The binder covers a mixed surface on a bacterial cysteine-rich CPCC domain-containing protein: one face of a helix near the C-terminus, together with neighbouring strands and loops. It is a 76-residue minibinder, and in the starting design its first helix makes most of the contacts. All structures and outcomes here are computed, and none has been checked by experiment.

Target sequence: MSPASSLTARMNCPCCGYPTLPERNAYEICELCNWEDDGQDEENAEEVCGGPNSDYSLAEARKNFKLYRVMYAPERDQRITGRDSPLEYDTKGRLMAAFESMLGGEQVSRAELEAEIERLERLLQDETTRQVREYERKHSGA

Starting binder: QLSRKTQLKVLKNELREIEASGYKELLEEFKELVKAIVEYAKEHPDEKDDDGSNPFTKEQIEKMNELIEEARKLLQ

Predicted structure:
Amino acid sequence: MSPASSLTARMNCPCCGYPTLPERNAYEICELCNWEDDGQDEENAEEVCGGPNSDYSLAEARKNFKLYRVMYAPERDQRITGRDSPLEYDTKGRLMAAFESMLGGEQVSRAELEAEIERLERLLQDETTRQVREYERKHSGA
Amino acid sequence: QLSRKTQLKVLKNELREIEASGYKELLEEFKELVKAIVEYAKEHPDEKDDDGSNPFTKEQIEKMNELIEEARKLLQ
């Protein structure tokens, strides 16, 4: 894991607001909301810019995240599964709570919160990999 | 079809595993591929990746598949 991915060095995702990005403007993909950070921010939040986030503006993505825990509207979800699995949805909820505890000055050990955040992020990453391997198996015949 | 964003997430997951393993040459190949993908995206901001178009070049897709398979063999 690179030094930029430590929680103290992280940047907030412009869509969900949580510290999920190692740096801004580097096309990093937020594990919570799936926004790919192409540098959009407040000055162009209402604009549909195209690129990696397709026909979503940052403003629409923010609204969707508040409702659905992902940048996508349910009828236009672009992931291969079309939605969060129950594992993903629950894990995202726990991850958001962990971030909020750390920001709120909770007296639980910071090291324990950081370890829990990293564990939850790995669960999301592993689920993505599992979904893709399953997709490849069904469509590639390997 | 897998979207560009989904494929990039998997590529970065594999990069994370390779970084932990210490396979230096494979790590550099993955980093170069990610850099090229990001540069392509910056040069083609209007391309759609979920409507049947793929913003990766054919060469990038082929290289991505090669690196992922090589990583999977080495990291078993």
């Amino acid at each position: 894991m690179s030094p930029a991915s430590s929680l103290t060095a992280r940047m907030n995702c412009p869509c969900c607001g949580y510290p999920t990005l190692p740096e801004r403007n580097a096309y990093e993909i937020c594990e919570l909301c799936n926004w790919e950070d192409d540098g959009q921010d407040e000055e162009n939040a209402e604009e549909v810019c195209g690129g990696p986030n397709s026909d979503y503006s940052l403003a629409e993505a923010r609204k969707n995240f508040k409702l659905y825990r992902v940048m996508y509207a349910p009828e236009r979800d672009q992931r291969i599964t079309g939605r969060d699995s129950p594992l993903e949805y629950d894990t995202k909820g726990r991850l958001m709570a962990a971030f909020e505890s750390m920001l709120g000055g909770e007296q639980v050990s910071r090291a324990e919160l950081e370890a829990e955040i990293e564990r939850l992020e790995r669960l999301l990453q592993d689920e993505t990999t599992r979904q893709v391997r399953e997709y490849e198996r069904k469509h590639s015949g390997a | 079809q897998l979207s560009r964003k989904t494929q990039l997430k998997v590529l970065k997951n594999e990069l994370r595993e390779i970084e932990a393993s210490g396979y230096k040459e494979l790590l550099e190949e993955f980093k170069e591929l990610v850099k090229a993908i990001v540069e392509y995206a910056k040069e083609h901001p209007d391309e759609k990746d979920d409507d049947g178009s793929n913003p990766f070049t054919k060469e990038q897709i082929e290289k991505m598949n090669e690196l992922i398979e090589e990583a999977r063999k080495l990291l078993q």

Every swap is in the binder, and each round is compared with the parent, the best design up to that point.

## Round 1

What do A41Y, D50Y and R72Q do together? Predicted binding is greatly reduced. The small A41 rests against target Y27, which tyrosine only grazes. Binder D50's hydrogen bond to target Q78 and R72's salt bridge to target E136 disappear, as does the backbone bond from binder P45 to target G51. Any of these losses may contribute.

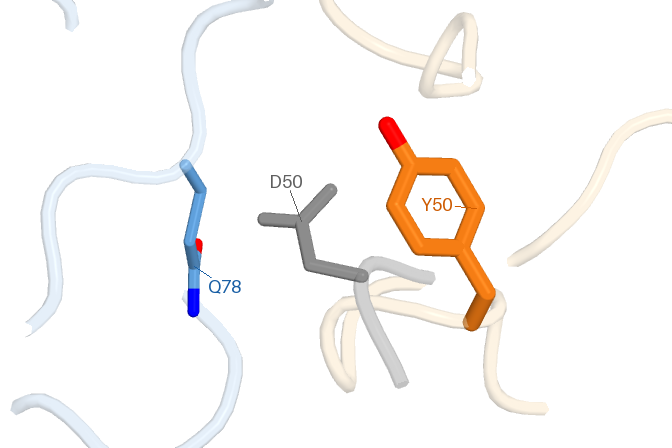
D50Y beside target Q78, with the old side chain gray, the new one orange and target residues blue. Here and below, any dashes link polar atoms that lie close in one sampled model; the text goes by what most predictions agree on, which may be fewer bonds.

## Round 2

How does the loop pair K48Y and D49K fare? It ranks worse. Both original residues only skim the target. The new tyrosine lies against target Y27 and P52 and hydrogen-bonds to E36, while the lysine brushes target G51. Binder R16 loses its bond to target Q125, but the contacts offer no clear explanation.

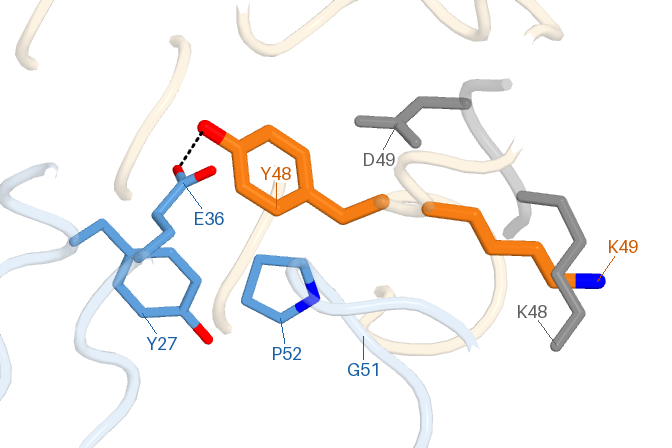
K48Y and D49K near target Y27, E36, G51 and P52, with the old binder overlaid on the new pose.

## Round 3

What follows from A20E with K35E? The modelled interaction gets stronger, and this becomes the parent. On the first helix, glutamate 20 reaches target R122 for a salt bridge that alanine cannot make, while position 35 stays off the interface. The pose shifts, binder E17 gives up R122, and binder R16 pairs with target D126. Better charge pairing is a plausible cause, though neither swap is tested alone.

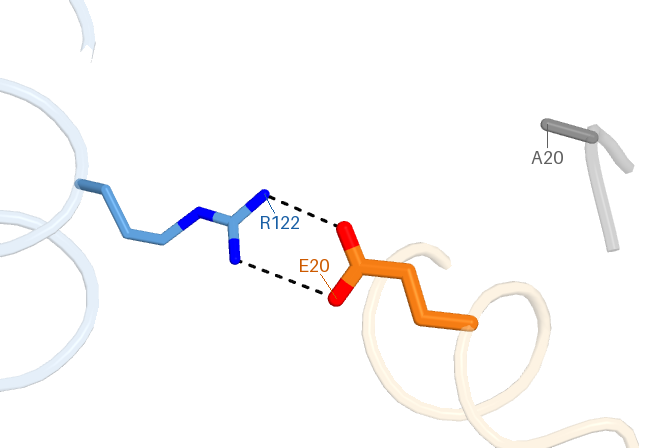
A20E beside target R122, with the old binder overlaid on the new pose.

## Round 4

What happens with T57Y? Computed binding goes down sharply. The loop threonine lightly touches target Y27 and P52, whereas tyrosine finds no lasting partner. The binder shifts, losing the salt bridge from its E17 to target R133 and K5's packing against target N34. The bulky ring may disturb how the loop seats.

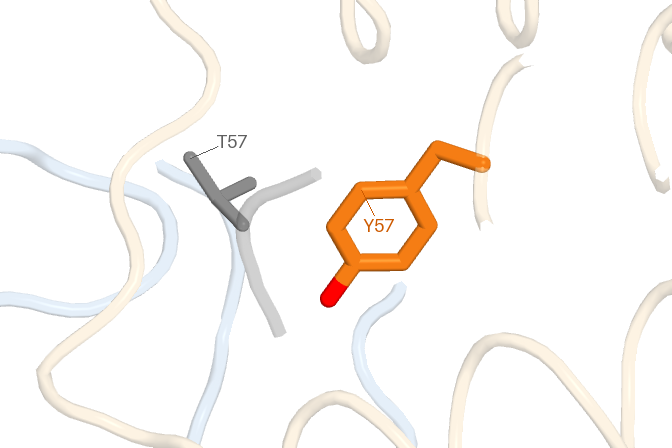
T57Y, with the old binder overlaid on the new pose and no target residue close enough to draw.

## Round 5

And K5R, on the first helix? It underperforms in silico by a wide margin. Lysine lies against target I29 and N34 and hydrogen-bonds to N53 and the N34 backbone. Arginine keeps those bonds and adds links to target E36 and the P52 backbone, but loses the packing. Although the charge is the same, its broad, flat tip seems to fit this site less well.

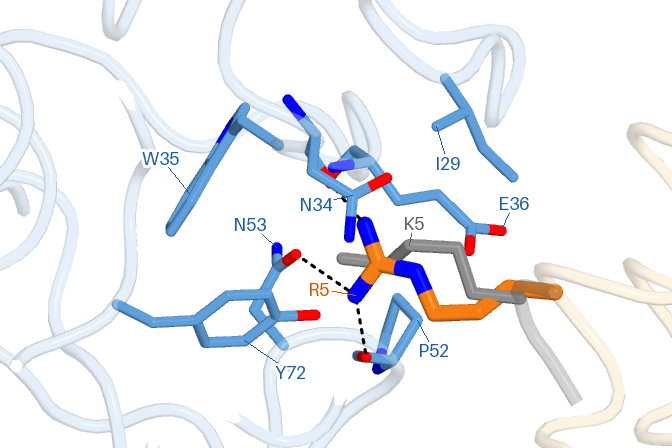
K5R among target I29, N34, W35, E36, P52, N53 and Y72.

## Round 6

How do Q1V, N13Q and T57R work out? The design ranks far worse. Position 1 keeps its backbone bond to target Y135. On the first helix, the longer glutamine 13 still bonds to target T129 but trades the Q125 backbone for D126. Arginine 57 makes no stable contact. The pose moves, and binder R16 and E17 lose their salt bridges. Bulk at 57 is again a suspect, but is not isolated here.

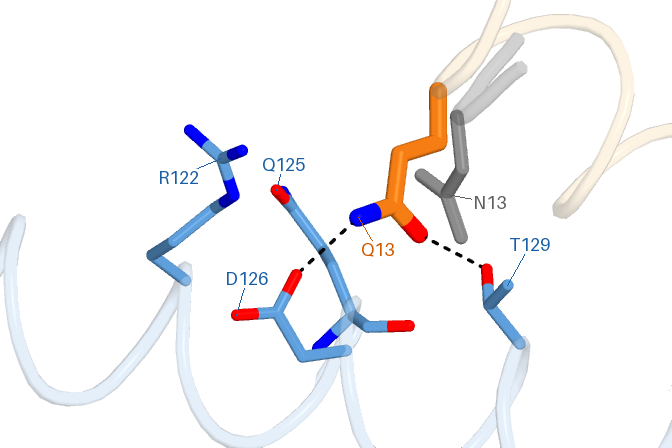
N13Q with target R122, Q125, D126 and T129.

## Round 7

What does K31E do? Predicted binding is essentially unchanged. Neither side chain at this second-helix position engages the target, which probably explains why reversing the charge matters so little.

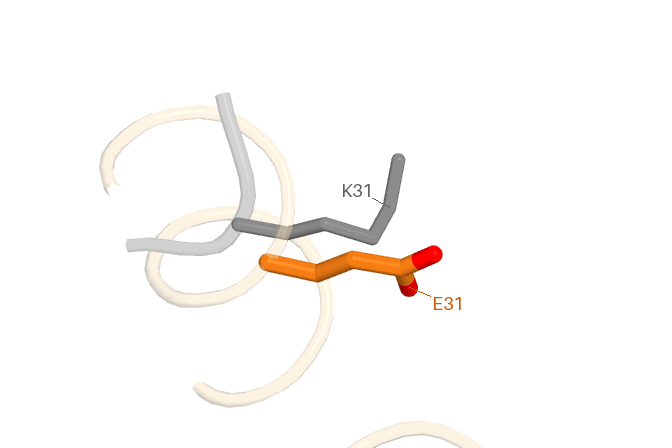
K31E, with no target residue close enough to draw.

## Round 8

What about S53G? The design ranks about level with the parent, which stays. Neither serine nor the more flexible glycine holds a contact with the target from this loop position.

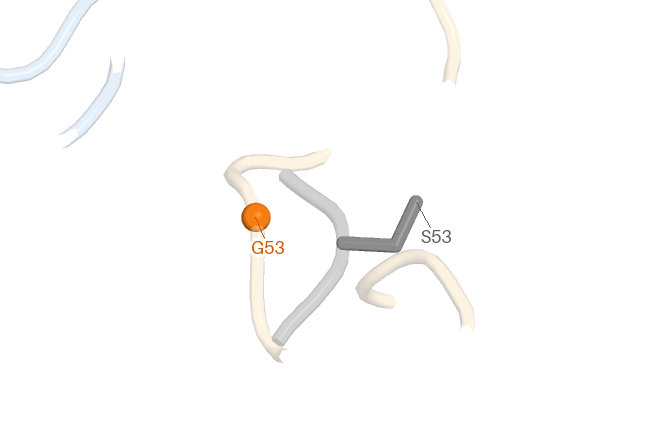
S53G, with no target residue near enough to show.

## Round 9

What comes of R16G with E17L? The modelled interaction gets weaker. Glycine gives up all of R16's contacts with target R122, Q125 and D126, and leucine cannot keep E17's salt bridge to target R133, though binder E14 picks it up. Glycine also tends to destabilize helices, so the cost may lie partly in the fold.

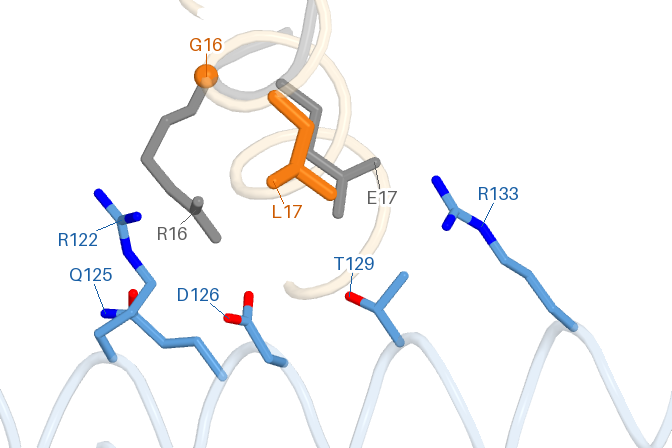
R16G and E17L facing target R122, Q125, D126, T129 and R133.

## Round 10

How do S3L, V10L and E20Y perform? Predicted binding is much reduced. Leucine 3 settles against target Q78 and R79, where serine only brushed Q78, and leucine 10 adds target T129 to valine's contact with V132. Tyrosine 20, however, loses the salt bridge to target R122, and the pose shifts. The extra packing may not make up for that lost charge pair.

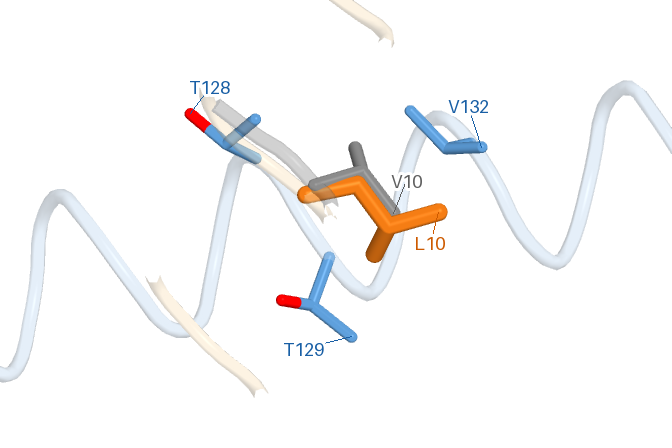
V10L beside target T128, T129 and V132.

## Round 11

What happens when L27A, S53G and F56I are combined? The design outperforms the parent in silico and replaces it. Position 27, on the second helix, and position 56, in the loop, remain off the interface, while glycine 53 just grazes target G51 and S54. In a shifted pose, binder R4 pairs with target E36, L8 meets target I29 and K9 meets target T128, though E17's bridge to target R133 goes. The gain looks indirect, and S53G alone was neutral earlier.

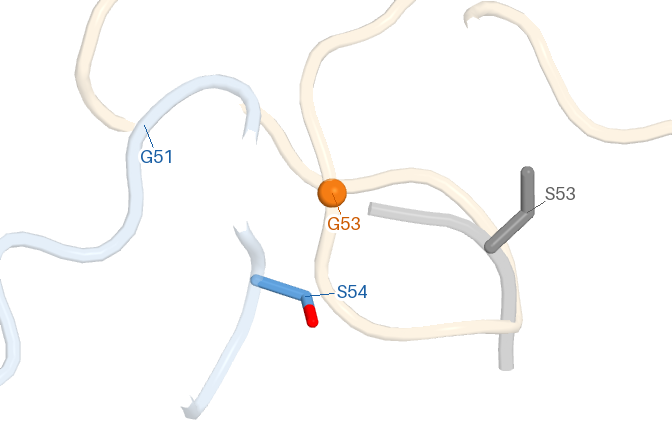
S53G near target G51 and S54, with the old binder overlaid on the new pose.

## Round 12

What does K31E do in this parent? Computed binding hardly moves. Binder position 31 still has no partner on the target, and the swap is not kept.

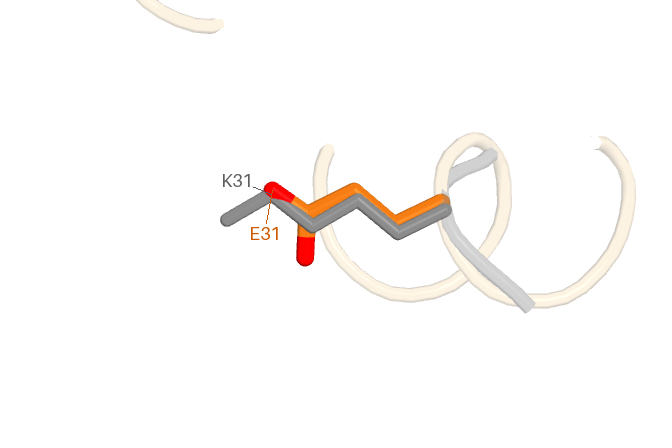
K31E, with no target residue within drawing range.

## Round 13

How does P55K fare? Predicted binding is improved, giving a new parent. Neither residue at this loop position makes a lasting target contact, but nearby binder D51 now rests against target Q78. Removing the rigid proline may let the loop settle differently.

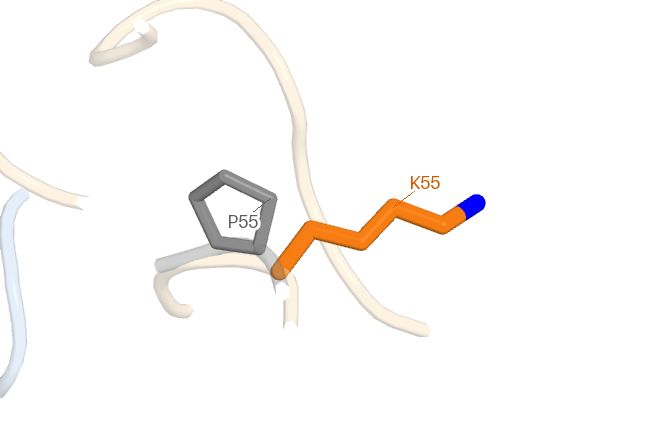
P55K, with no target residue close enough to draw.

## Round 14

What is the effect of R16D? The design ranks about the same, so the parent stays. Arginine's contacts with target R122, Q125 and D126 give way to a backbone hydrogen bond and packing with target M1, and binder K12 bonds to the target's Y27 backbone. These may compensate, or R16 may contribute little, since it sits near the like-charged R122.

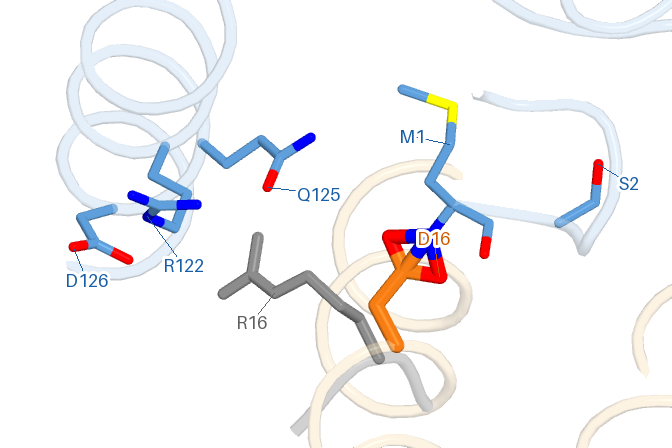
R16D with target M1, S2, R122, Q125 and D126.

## Round 15

And E14D, on the same helix? The modelled interaction holds roughly steady. The shorter aspartate loses glutamate's salt bridge to target R133, suggesting that this pair is dispensable. The parent is retained.

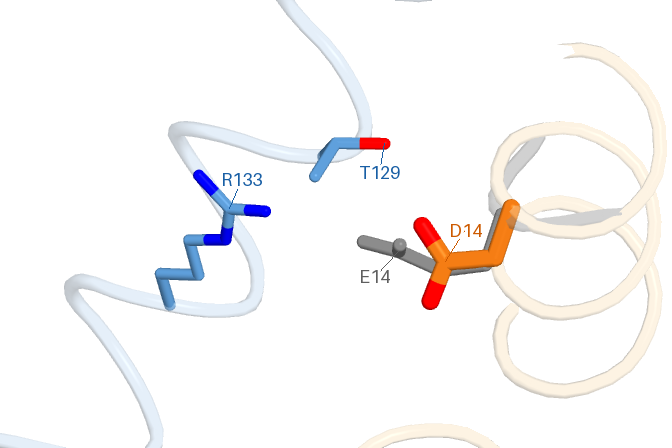
E14D near target T129 and R133.

## Round 16

What do V10A and R72Y bring? Predicted binding is about unchanged, and neither is kept. Alanine still touches target V132. On the third helix, tyrosine 72 preserves the packing against target R133 and replaces a like-charge encounter with a hydrogen bond. That looks favorable, yet the pair yields no clear gain.

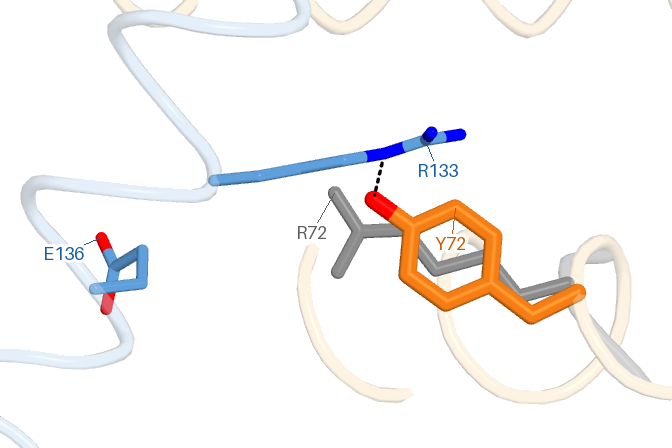
R72Y beside target R133 and E136.

## Round 17

What results from L8F, R16K and E17D? Computed binding goes down. Phenylalanine keeps leucine's contact with target I29 and also reaches E36. Lysine 16 retains only the bond to target Q125, and aspartate 17 no longer sits by the like-charged target D126. Binder K9 loses target T128, and N13 loses its bond to target T129. Since R16 proved replaceable, these knock-on losses may matter more.

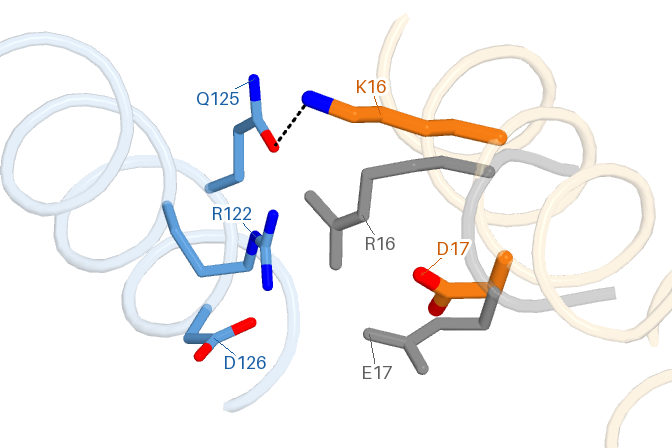
R16K and E17D facing target R122, Q125 and D126.

## Round 18

How do K5Y, N13F and D51S fare? They underperform heavily in silico. Tyrosine 5 lies against target I29, N34 and R79 and bonds to N34, but drops lysine's bonds to N53 and the N34 backbone. Phenylalanine 13 touches target T129 yet cannot make asparagine's hydrogen bonds to it or Q125. Serine 51 trades packing against target Q78 for a backbone bond. Putting rings into polar sites plausibly hurts, though no swap is isolated.

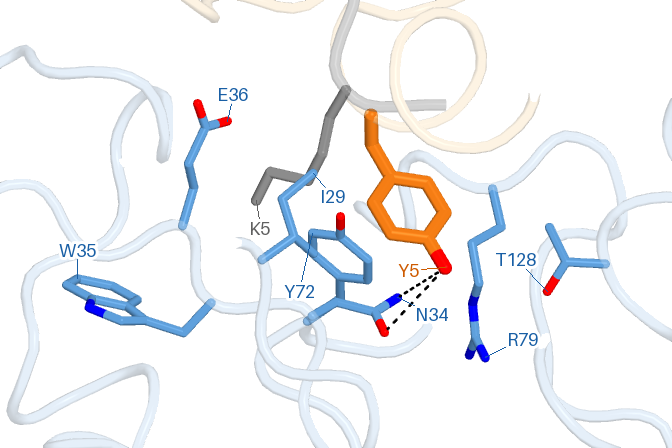
K5Y among target I29, N34, W35, E36, Y72, R79 and T128.

## What the predictions favor

The best design comes from round 13 and carries A20E, L27A, K35E, S53G, P55K and F56I. It ranks far better than the start, with a confidently predicted interface.

Final binder: QLSRKTQLKVLKNELREIEESGYKELAEEFKELVEAIVEYAKEHPDEKDDDGGNKITKEQIEKMNELIEEARKLLQ

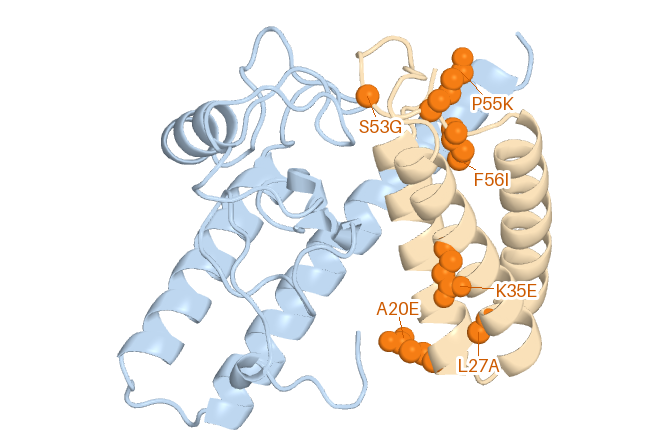
The final complex, with the target pale blue, the binder pale orange and side chains that differ from the start as orange spheres.

The binder's first helix carries most of the interface. The clearest preference is for lysine at 5, which combines packing against target I29 with hydrogen bonds to N53 and the N34 backbone. With evidence only from combined swaps, the predictions also favor asparagine at 13 for target Q125 and T129, and glutamate at 20 for target R122.

Around these, positive binder residues R4, K9 and K12 meet target E36, E31 and E28. Nonpolar binder L2, L8 and V10 cover target I80 and Y135, I29, and V132 respectively, while V38 and K42 on the second helix rest against target Y27. Binder positions 14, 16 and 31 tolerate the acidic replacements tried.

In the binder's long loop, the predictions favor lysine over proline at 55 and threonine over larger residues at 57. They argue against arginine at 5 and, less directly, against aromatic rings at 5, 13 and 20. Extra contacts alone are a poor guide on this surface, where swaps with little direct contact can change the ranking in either direction.